# Substitutions in an Antibody Fv Designed Against KhpA

KhpA is an RNA-binding protein, represented here by a sequence from *Lactococcus* that may cover just one domain. The site addressed by the antibody variable fragment (Fv) lay mainly on the target's N-terminal helix, which mixes acidic and hydrophobic residues, and extended to a nearby strand and loop.

Target sequence: MDLDVQELVLTIVKPLTTDPDSVKIDVVAGEEFTEFHLHVAEQDMGRVIGKQGRIIQAIRTLVYSVPVEGKKIRLLVDK

Starting Fv: VH: QVQLVQSGAEVKKPGASVKVSCKAFGYIILLLYIHWVRQAPGQGLEWVGWIKVDSGETNYAQKFQGRVTMTRDTSISTAYMELSRLRSDDTAVYYCARWYIFLKVFSIWGQGTMVTVSS VL: DIQMTQSPSSVSASVGDRVTIACRASESISNYLNWYQQRPGKAPQLLIYAADKLLSGVPSRFSGSGSGTDFTLTINSLQPEDFATYYCQQGQSDSLTFGGGTKLEIK

Predicted starting complex, target first:
Amino acid sequence: MDLDVQELVLTIVKPLTTDPDSVKIDVVAGEEFTEFHLHVAEQDMGRVIGKQGRIIQAIRTLVYSVPVEGKKIRLLVDK
Amino acid sequence: QVQLVQSGAEVKKPGASVKVSCKAFGYIILLLYIHWVRQAPGQGLEWVGWIKVDSGETNYAQKFQGRVTMTRDTSISTAYMELSRLRSDDTAVYYCARWYIFLKVFSIWGQGTMVTVSS
Amino acid sequence: DIQMTQSPSSVSASVGDRVTIACRASESISNYLNWYQQRPGKAPQLLIYAADKLLSGVPSRFSGSGSGTDFTLTINSLQPEDFATYYCQQGQSDSLTFGGGTKLEIK
């Protein structure tokens, strides 16, 4: 269920940010993927992505391990 | 996927106690807030309280303070609600439901447990 | 506790009709307002969260709107499976409360 993925991402990301209230997720249904578009405050973008993308890739590793039914999931960082 | 499975129906006399169980199945159990919500026949939904599965911390609706106890056993992923000094107006279906703390919503509900209190 | 007032308490409508259900909070709850559908003998099911966000898999004929204290659920072009009871629920306070429900019946 898409809510489990959203709750997990929020649980991980909000503590990494200086403005956790600005952390939002938009869910977009595609043909092959359900896309989770993560938004953070501009000042938090670097912390969430991390050096050479190491932080966002670690988050993806955890999130993509979630057993989901139906379409595959994709976590995108927008801005 | 997460499922909540509740114990079976109970018939009790006034003054007795009832303990309803709610077992969680699924891979994400560490962040569970389990709420209890009841519904008298033909009536609306009434929030009873919540328990944090990880810490055992609870919060009860004022109406139920002193009569309700919520507990859990993390080793079997099960939450419990015990209601004491039962009255006939406690007759209701009791639901457990998973609360998402950041999304602030109930997404998964147990099937409900009918508790009938009659002489 | 935050009082949730839901209106009407029941509505009789036909397949294809448009129905609007209102929910009012006694104080601001921002957008922390959820809508649930309950069919007879079944547990409630989430339709809409955060006032206007449709749960994945919910038909697009359902929509939610509002913020603060006044919220609306709209069902366009009713289908037979939509005849159920609908509840709003606030998640703003630690003591959650539900609206009294709206029973949607077939005319």
């Amino acid at each position: 269920m898409d809510l489990d993925v959203q709750e997990l991402v929020l649980t991980i990301v909000k503590p990494l940010t200086t403005d956790p209230d600005s952390v939002k997720i938009d869910v977009v249904a595609g043909e092959e993927f359900t896309e989770f578009h993560l938004h953070v405050a501009e000042q938090d973008m670097g912390r969430v992505i991390g050096k050479q993308g190491r932080i966002i890739q670690a988050i993806r590793t955890l999130v993509y391990s979630v057993p989901v039914e139906g379409k595959k999931i994709r976590l995108l960082v927008d801005k | 996927q997460v499922q909540l499975v509740q114990s079976g129906a109970e018939v009790k006399k006034p003054g007795a106690s009832v303990k309803v169980s709610c077992k969680a199945f699924g891979y994400i159990i560490l962040l569970l807030y389990i709420h209890w919500v009841r519904q008298a026949p033909g009536q609306g939904l009434e929030w009873v309280g919540w328990i944090k599965v990880d810490s055992g911390e609870t919060n009860y609706a004022q109406k139920f303070q002193g009569r309700v106890t919520m507990t859990r056993d993390t080793s079997i992923s099960t939450a419990y609600m015990e209601l004491s000094r039962l009255r006939s107006d406690d007759t209701a279906v009791y639901y457990c439901a998973r609360w998402y703390i950041f999304l602030k919503v109930f997404s998964i509900w147990g099937q409900g447990t009918m508790v009938t209190v009659s002489s | 506790d935050i009082q949730m007032t839901q209106s009407p308490s029941s509505v009789s409508a036909s397949v294809g009709d448009r129905v609007t259900i209102a929910c009012r909070a006694s104080e601001s709850i921002s957008n922390y307002l959820n809508w649930y559908q309950q069919r007879p003998g079944k547990a409630p099911q989430l339709l809409i969260y955060a006032a206007d966000k449709l749960l994945s898999g919910v038909p697009s004929r359902f929509s939610g709107s509002g913020s603060g204290t006044d919220f609306t659920l709209t069902i366009n072009s009713l289908q037979p499976e939509d005849f159920a009871t609908y509840y709003c629920q606030q998640g703003q306070s630690d003591s959650l409360t539900f609206g009294g429900g709206t029973k949607l019946e077939i005319k």

All structures were computed, so every effect on binding is a prediction rather than a measurement. Residues are numbered sequentially along each chain, not by an antibody convention. In each round, substitutions were made in the parent, the best design so far, and the variant was compared with it.

## Round 1

Heavy Ile101His + heavy Leu103Arg + light Tyr49Thr were made together. Both heavy residues hydrogen-bonded through their backbones to target Glu7, and heavy Leu103 lay against target Leu3, Gln6, Glu7 and Leu10. Light Tyr49 contacted target Leu3 and Gln6.

Computed binding went down sharply, and no reliable complex was predicted. Lost hydrophobic contact may have contributed, but no single substitution could be blamed.

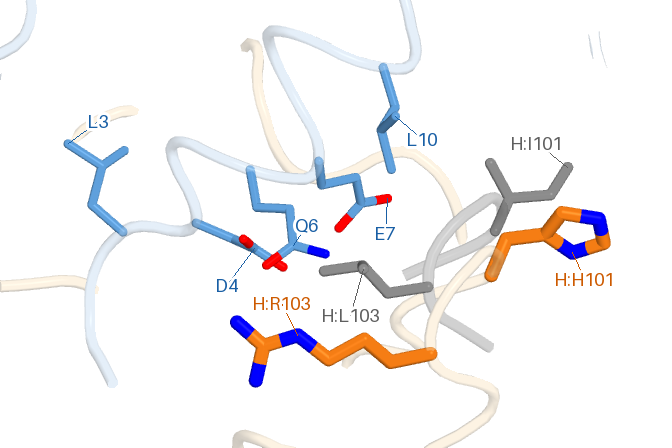
Heavy Leu103Arg + Ile101His near target Leu3, Gln6, Glu7 and Leu10, with old side chains gray, new ones orange and target residues blue. Only one of the repeated predictions is pictured each time, with dashes for its possible hydrogen bonds; the text follows the consensus of the predictions, so the two can differ.

## Round 2

Heavy Tyr100Arg replaced a CDR-H3 ring that rested on target Leu3, Asp4 and Glu7 and hydrogen-bonded to Asp4.

The substitution was predicted to be very damaging, leaving the Fv without a dependable placement. Although arginine can pair with acidic residues, its charge apparently could not make up for the ring's broad contact surface.

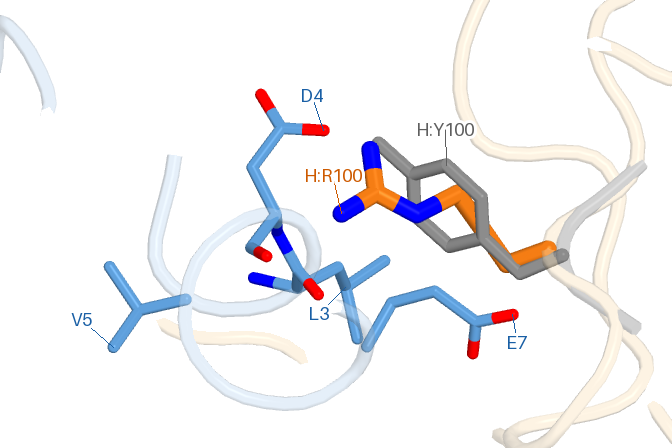
Heavy Tyr100Arg beside target Leu3, Asp4 and Glu7.

## Round 3

This round combined heavy Tyr27Phe + Arg98Tyr + Phe102Tyr. In the parent, heavy Tyr27 touched target Pro67, heavy Arg98 formed a salt bridge with target Asp4, and heavy Phe102 covered target Glu7, Leu10, Thr11 and Lys14.

The calculation strongly disfavored the variant and gave no trustworthy interface. Tyrosine cannot maintain a salt bridge, a plausible cause, although the other substitutions may also have mattered.

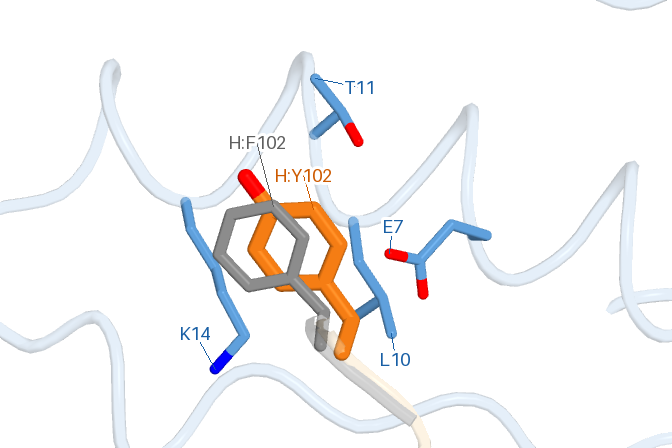
Heavy Phe102Tyr beside target Glu7, Leu10, Thr11 and Lys14.

## Round 4

Light Tyr49Asp altered a framework residue that leaned on target Leu3 and hydrogen-bonded to target Gln6.

By the model, the variant was far less likely to bind, and its position on the target was uncertain. A short, charged side chain probably made a poor neighbor for leucine, particularly on an already acidic surface.

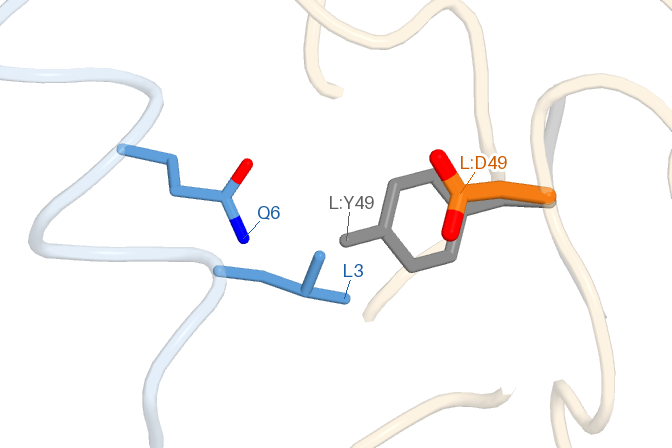
Light Tyr49Asp with target Leu3 and Gln6.

## Round 5

Light Ser56Phe exchanged a CDR-L2 serine that hydrogen-bonded to target Asp2.

The change was predicted to be very harmful, and no convincing complex emerged. A large nonpolar ring may have been hard to accommodate beside the aspartate, and it offered no hydroxyl for hydrogen bonding.

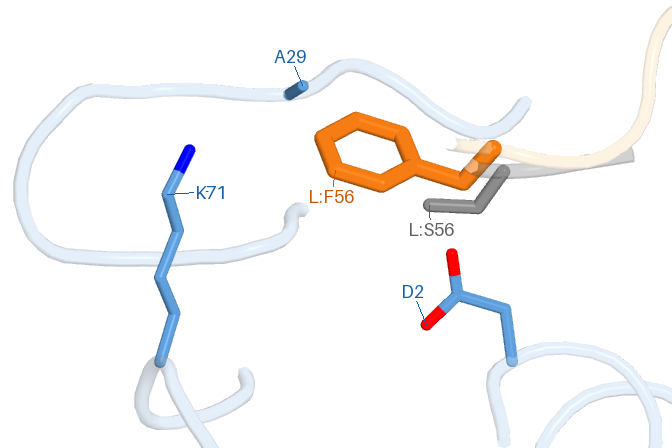
Light Ser56Phe with target Asp2, Ala29 and Lys71.

## Round 6

Heavy Tyr27Leu changed the CDR-H1 residue that sat against target Pro67.

Computed binding went up, and the variant became the parent. Leucine retained the proline contact. A compact aliphatic side chain may have fitted that nonpolar ring more comfortably, although the contacts alone did not explain the gain.

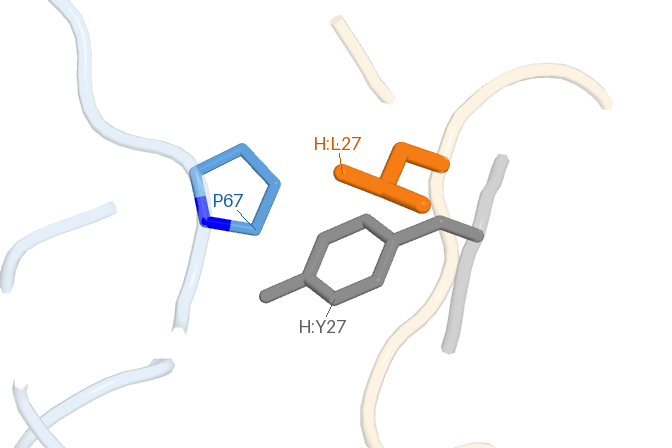
Heavy Tyr27Leu next to target Pro67.

## Round 7

Light Leu55Gln placed an amide where a CDR-L2 leucine had met target Leu3.

The variant was heavily disfavored by the calculation, with no well-defined binding arrangement. As in round 4, the result suggested that target Leu3 needed nonpolar surroundings.

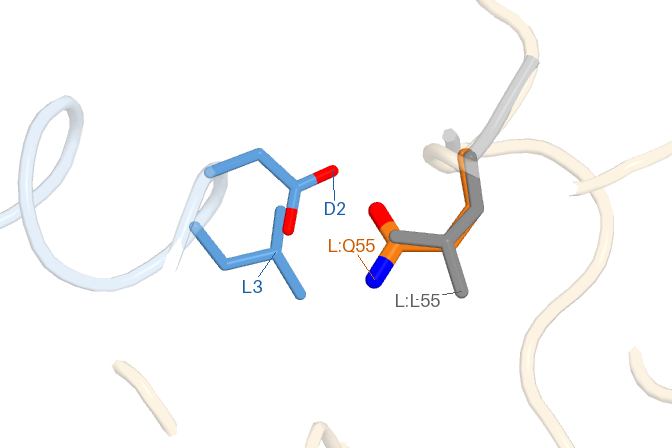
Light Leu55Gln near target Asp2 and Leu3.

## Round 8

The substitutions were heavy Ile29Arg + heavy Leu30Asn + light Ser56His. In this parent, heavy Ile29 contacted target Asp4, heavy Leu30 lay on target Glu7 and Leu8, and light Ser56 only grazed target Asp2.

Computed binding fell steeply, and new contacts could not be assigned reliably. Either the loss of nonpolar CDR-H1 surface or another ring at light position 56 could have been responsible.

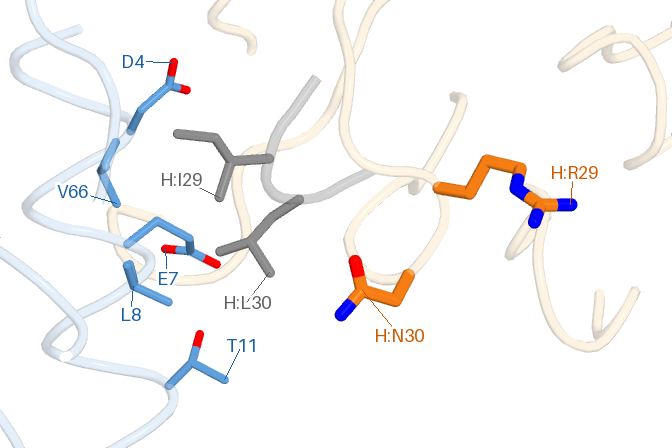
Heavy Leu30Asn + Ile29Arg near target Asp4, Glu7 and Leu8.

## Round 9

Heavy Phe102Asn removed the ring spanning target Glu7, Leu10, Thr11 and Lys14, at a position whose backbone hydrogen-bonded to Glu7.

The model rated this variant much less likely to bind and could not place it securely. A polar amide was probably ill suited to the surface around target Leu10.

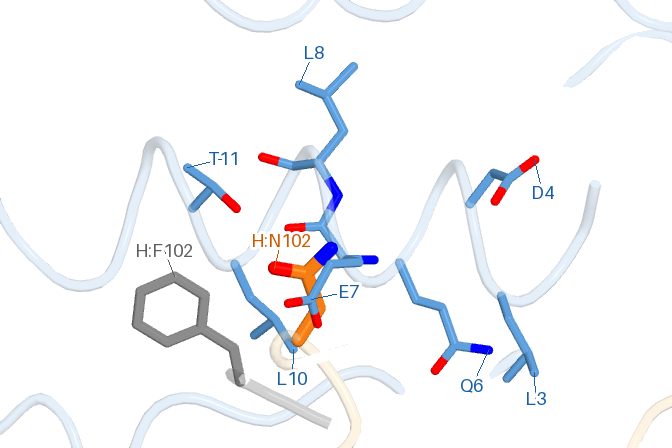
Heavy Phe102Asn with target Glu7, Leu10 and Thr11.

## Round 10

Heavy Leu103Asn substituted a polar residue of similar size for the leucine lying across target Leu3, Gln6, Glu7 and Leu10.

This was predicted to be harmful. Asparagine touched only target Leu3, and the backbone hydrogen bond to target Glu7 disappeared. The Fv also shifted, separating heavy Leu27 from target Pro67 and breaking a salt bridge between light Lys53 and target Asp26. The leucine therefore seemed to help position the whole Fv.

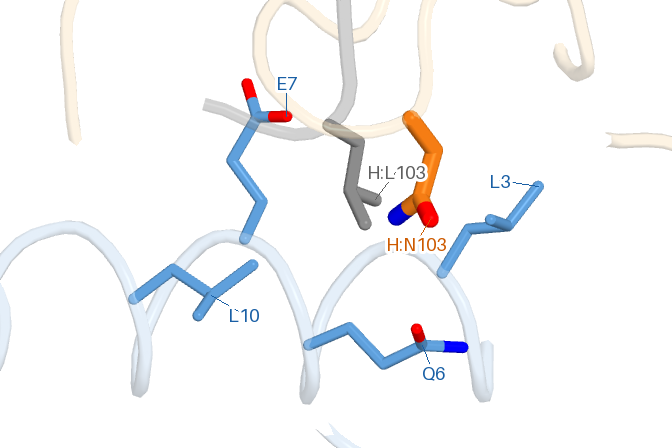
Heavy Leu103Asn beside target Leu3, Gln6, Glu7 and Leu10.

## Round 11

Heavy Tyr100Leu + heavy Leu103Asn + light Tyr49Val changed residues that all bordered target Leu3. The heavy and light tyrosines also hydrogen-bonded to target Asp4 and Gln6, respectively.

The combination was predicted to be severely damaging and yielded no credible complex. Since it fared worse than heavy Leu103Asn alone, replacing one or both tyrosines probably added to the cost.

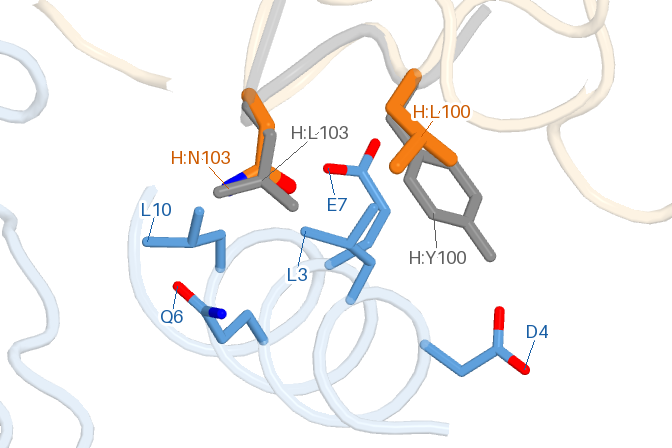
Heavy Leu103Asn + Tyr100Leu with target Leu3, Asp4, Gln6, Glu7 and Leu10.

## Round 12

Heavy Val105Leu lengthened a CDR-H3 side chain that had no consistent contact with the target.

The calculation favored the substitution, and it was carried forward. The new leucine reached target Leu3, suggesting that the extra carbon extended the hydrophobic enclosure around that residue.

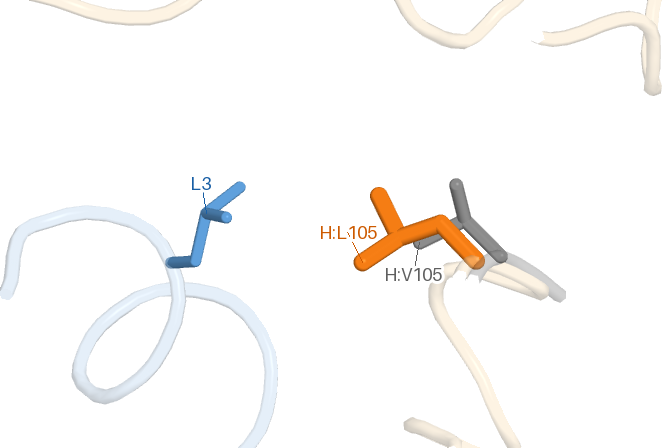
Heavy Val105Leu and target Leu3.

## Round 13

Heavy Phe102Asp introduced a carboxylate where the ring had met target Glu7, Leu10, Thr11 and Lys14.

Computed binding dropped greatly, and the interface was left unresolved. Any attraction to target Lys14 was presumably outweighed by placing a negative charge near target Glu7 and Leu10.

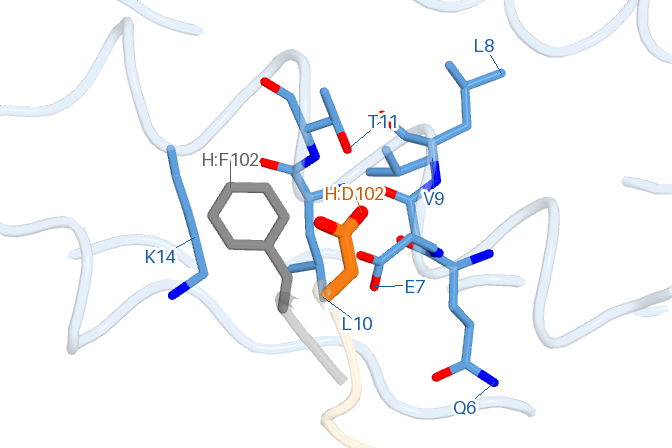
Heavy Phe102Asp near target Glu7, Leu10, Thr11 and Lys14.

## Round 14

Heavy Arg98Ala + heavy Ser107Thr + light Ser56Leu were combined. The arginine paired with target Asp4, while the heavy and light serines brushed target Leu3 and Asp2, respectively.

The set was strongly disfavored by the calculation, which found no reliable orientation. Removal of the salt bridge echoed round 3, and added bulk at light position 56 echoed round 5, so the cause remained ambiguous.

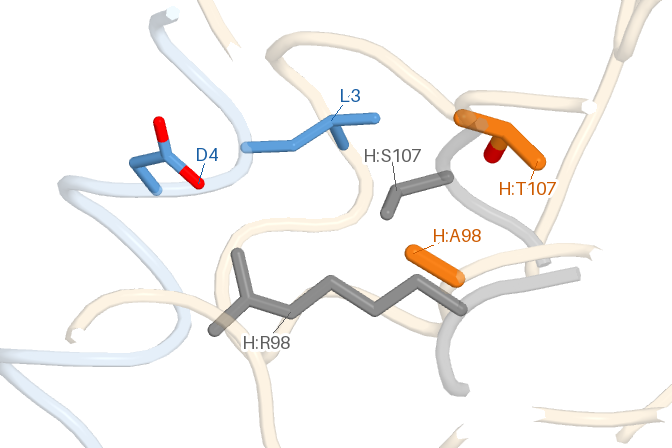
Heavy Ser107Thr + Arg98Ala with target Leu3 and Asp4.

## Round 15

Heavy Ile101Glu + Phe102Ala + Ser107Gly all fell within CDR-H3. Heavy Ile101 and Phe102 made backbone hydrogen bonds to target Glu7, the ring covered target Glu7, Leu10, Thr11 and Lys14, and heavy Ser107 lightly touched target Leu3.

The combination was predicted to be advantageous and became the parent. The backbone bonds to target Glu7 persisted. Heavy Ala102 still contacted target Leu10 and gained a backbone hydrogen bond to target Lys14, while heavy Gly107 stayed peripheral.

A ring at heavy position 102 was thus dispensable in this setting. Unlike asparagine or aspartate, alanine may have suited target Leu10 by remaining nonpolar, but the gain could not be credited to any one substitution.

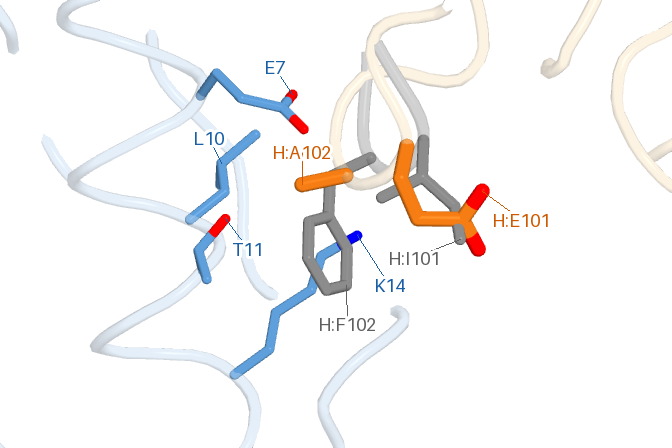
Heavy Phe102Ala + Ile101Glu beside target Glu7, Leu10, Thr11 and Lys14.

## Round 16

This round joined heavy Leu105Trp + light Asn31Thr + light Lys53Val. Heavy Leu105 rested on target Leu3, light Asn31 skimmed target Lys24, and light Lys53 formed the salt bridge to target Asp26.

By the model, binding became far less likely, with no dependable structure for the complex. Tryptophan may have overfilled a space that suited leucine, and valine could not preserve the charge pair, but these effects were not separated.

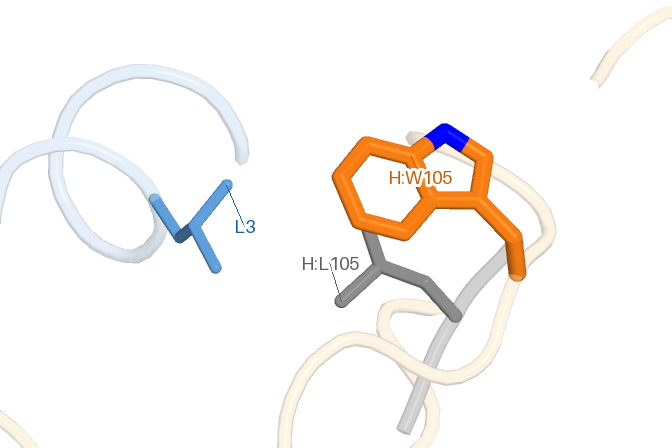
Heavy Leu105Trp next to target Leu3.

## Round 17

Heavy Tyr100His + heavy Leu103Phe + light Tyr49Asn again altered residues surrounding target Leu3. They also hydrogen-bonded to target Asp4, Glu7 and Gln6, respectively, the leucine through its backbone.

The set was predicted to be highly damaging, and its contacts could not be established. Smaller, more polar replacements for the tyrosines, together with a bulkier one for leucine, may have spoiled the fit against the helix.

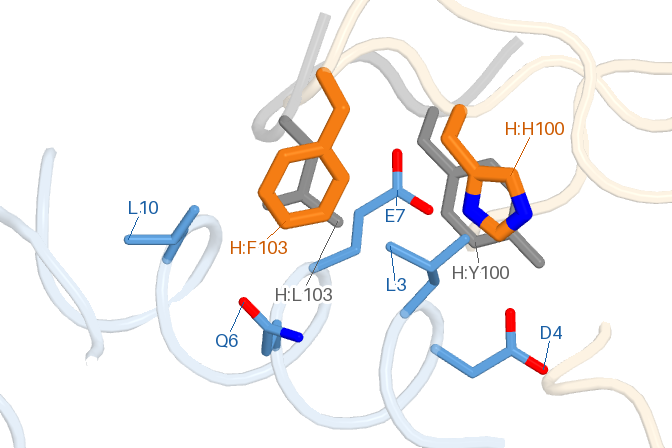
Heavy Leu103Phe + Tyr100His near target Leu3, Asp4, Gln6, Glu7 and Leu10.

## Round 18

Light Gln92Tyr changed a CDR-L3 residue that made no sustained contact with the target.

The substitution was predicted to be harmless, with computed binding about level, and the parent was retained. Tyrosine likewise formed no lasting contact, which probably explained the indifference.

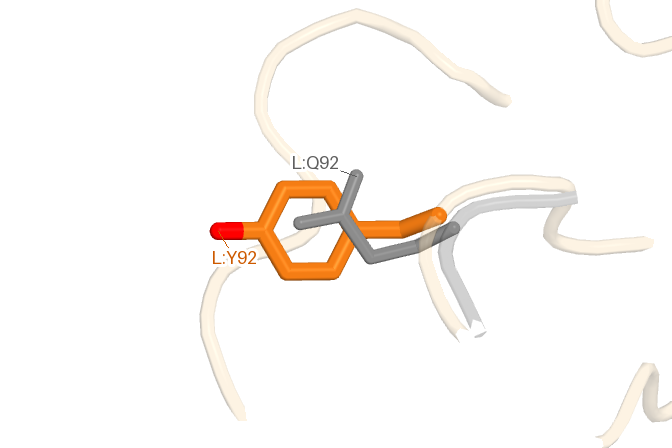
Light Gln92Tyr, with no target residue close enough to be drawn.

## The resulting design

The best design overall came from round 15, and its computed binding was far above that of the starting Fv. It carried heavy Tyr27Leu + Ile101Glu + Phe102Ala + Val105Leu + Ser107Gly, with the light chain unchanged, and its interface was modeled with confidence.

Final Fv: VH: QVQLVQSGAEVKKPGASVKVSCKAFGLIILLLYIHWVRQAPGQGLEWVGWIKVDSGETNYAQKFQGRVTMTRDTSISTAYMELSRLRSDDTAVYYCARWYEALKLFGIWGQGTMVTVSS VL: DIQMTQSPSSVSASVGDRVTIACRASESISNYLNWYQQRPGKAPQLLIYAADKLLSGVPSRFSGSGSGTDFTLTINSLQPEDFATYYCQQGQSDSLTFGGGTKLEIK

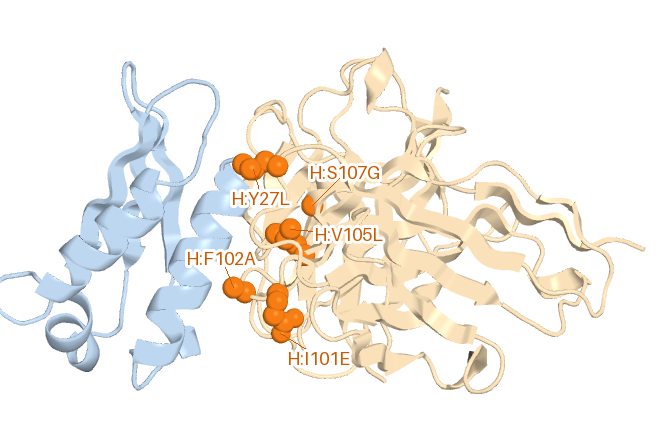
The whole final complex, with the target pale blue, the Fv pale orange and side chains that differ from the start shown as orange spheres.

## What KhpA wants from a binder

The predictions favored a hydrophobic enclosure around target Leu3, built from heavy Tyr100, Leu103 and Leu105 and light Tyr49 and Leu55. The tyrosines combined this contact with hydrogen bonds to target Asp4 and Gln6. In CDR-H1, leucine was preferred to tyrosine at heavy position 27, against target Pro67, and heavy Leu30 rested on target Glu7 and Leu8.

The backbone of heavy residues 101 to 103 held target Glu7. Heavy position 101 accepted isoleucine or glutamate, whereas position 102 appeared to need a nonpolar side chain, even one as small as alanine. The favored designs also kept positive charges at heavy Arg98 and light Lys53, opposite target Asp4 and Asp26, although neither was changed alone.

The predictions argued against arginine at heavy position 100, asparagine or aspartate at heavy 102, asparagine at heavy 103, aspartate at light 49, glutamine at light 55 and bulk at light 56. Even on this acidic helix, they favored preserving a close nonpolar fit around the existing hydrogen bonds and salt bridges.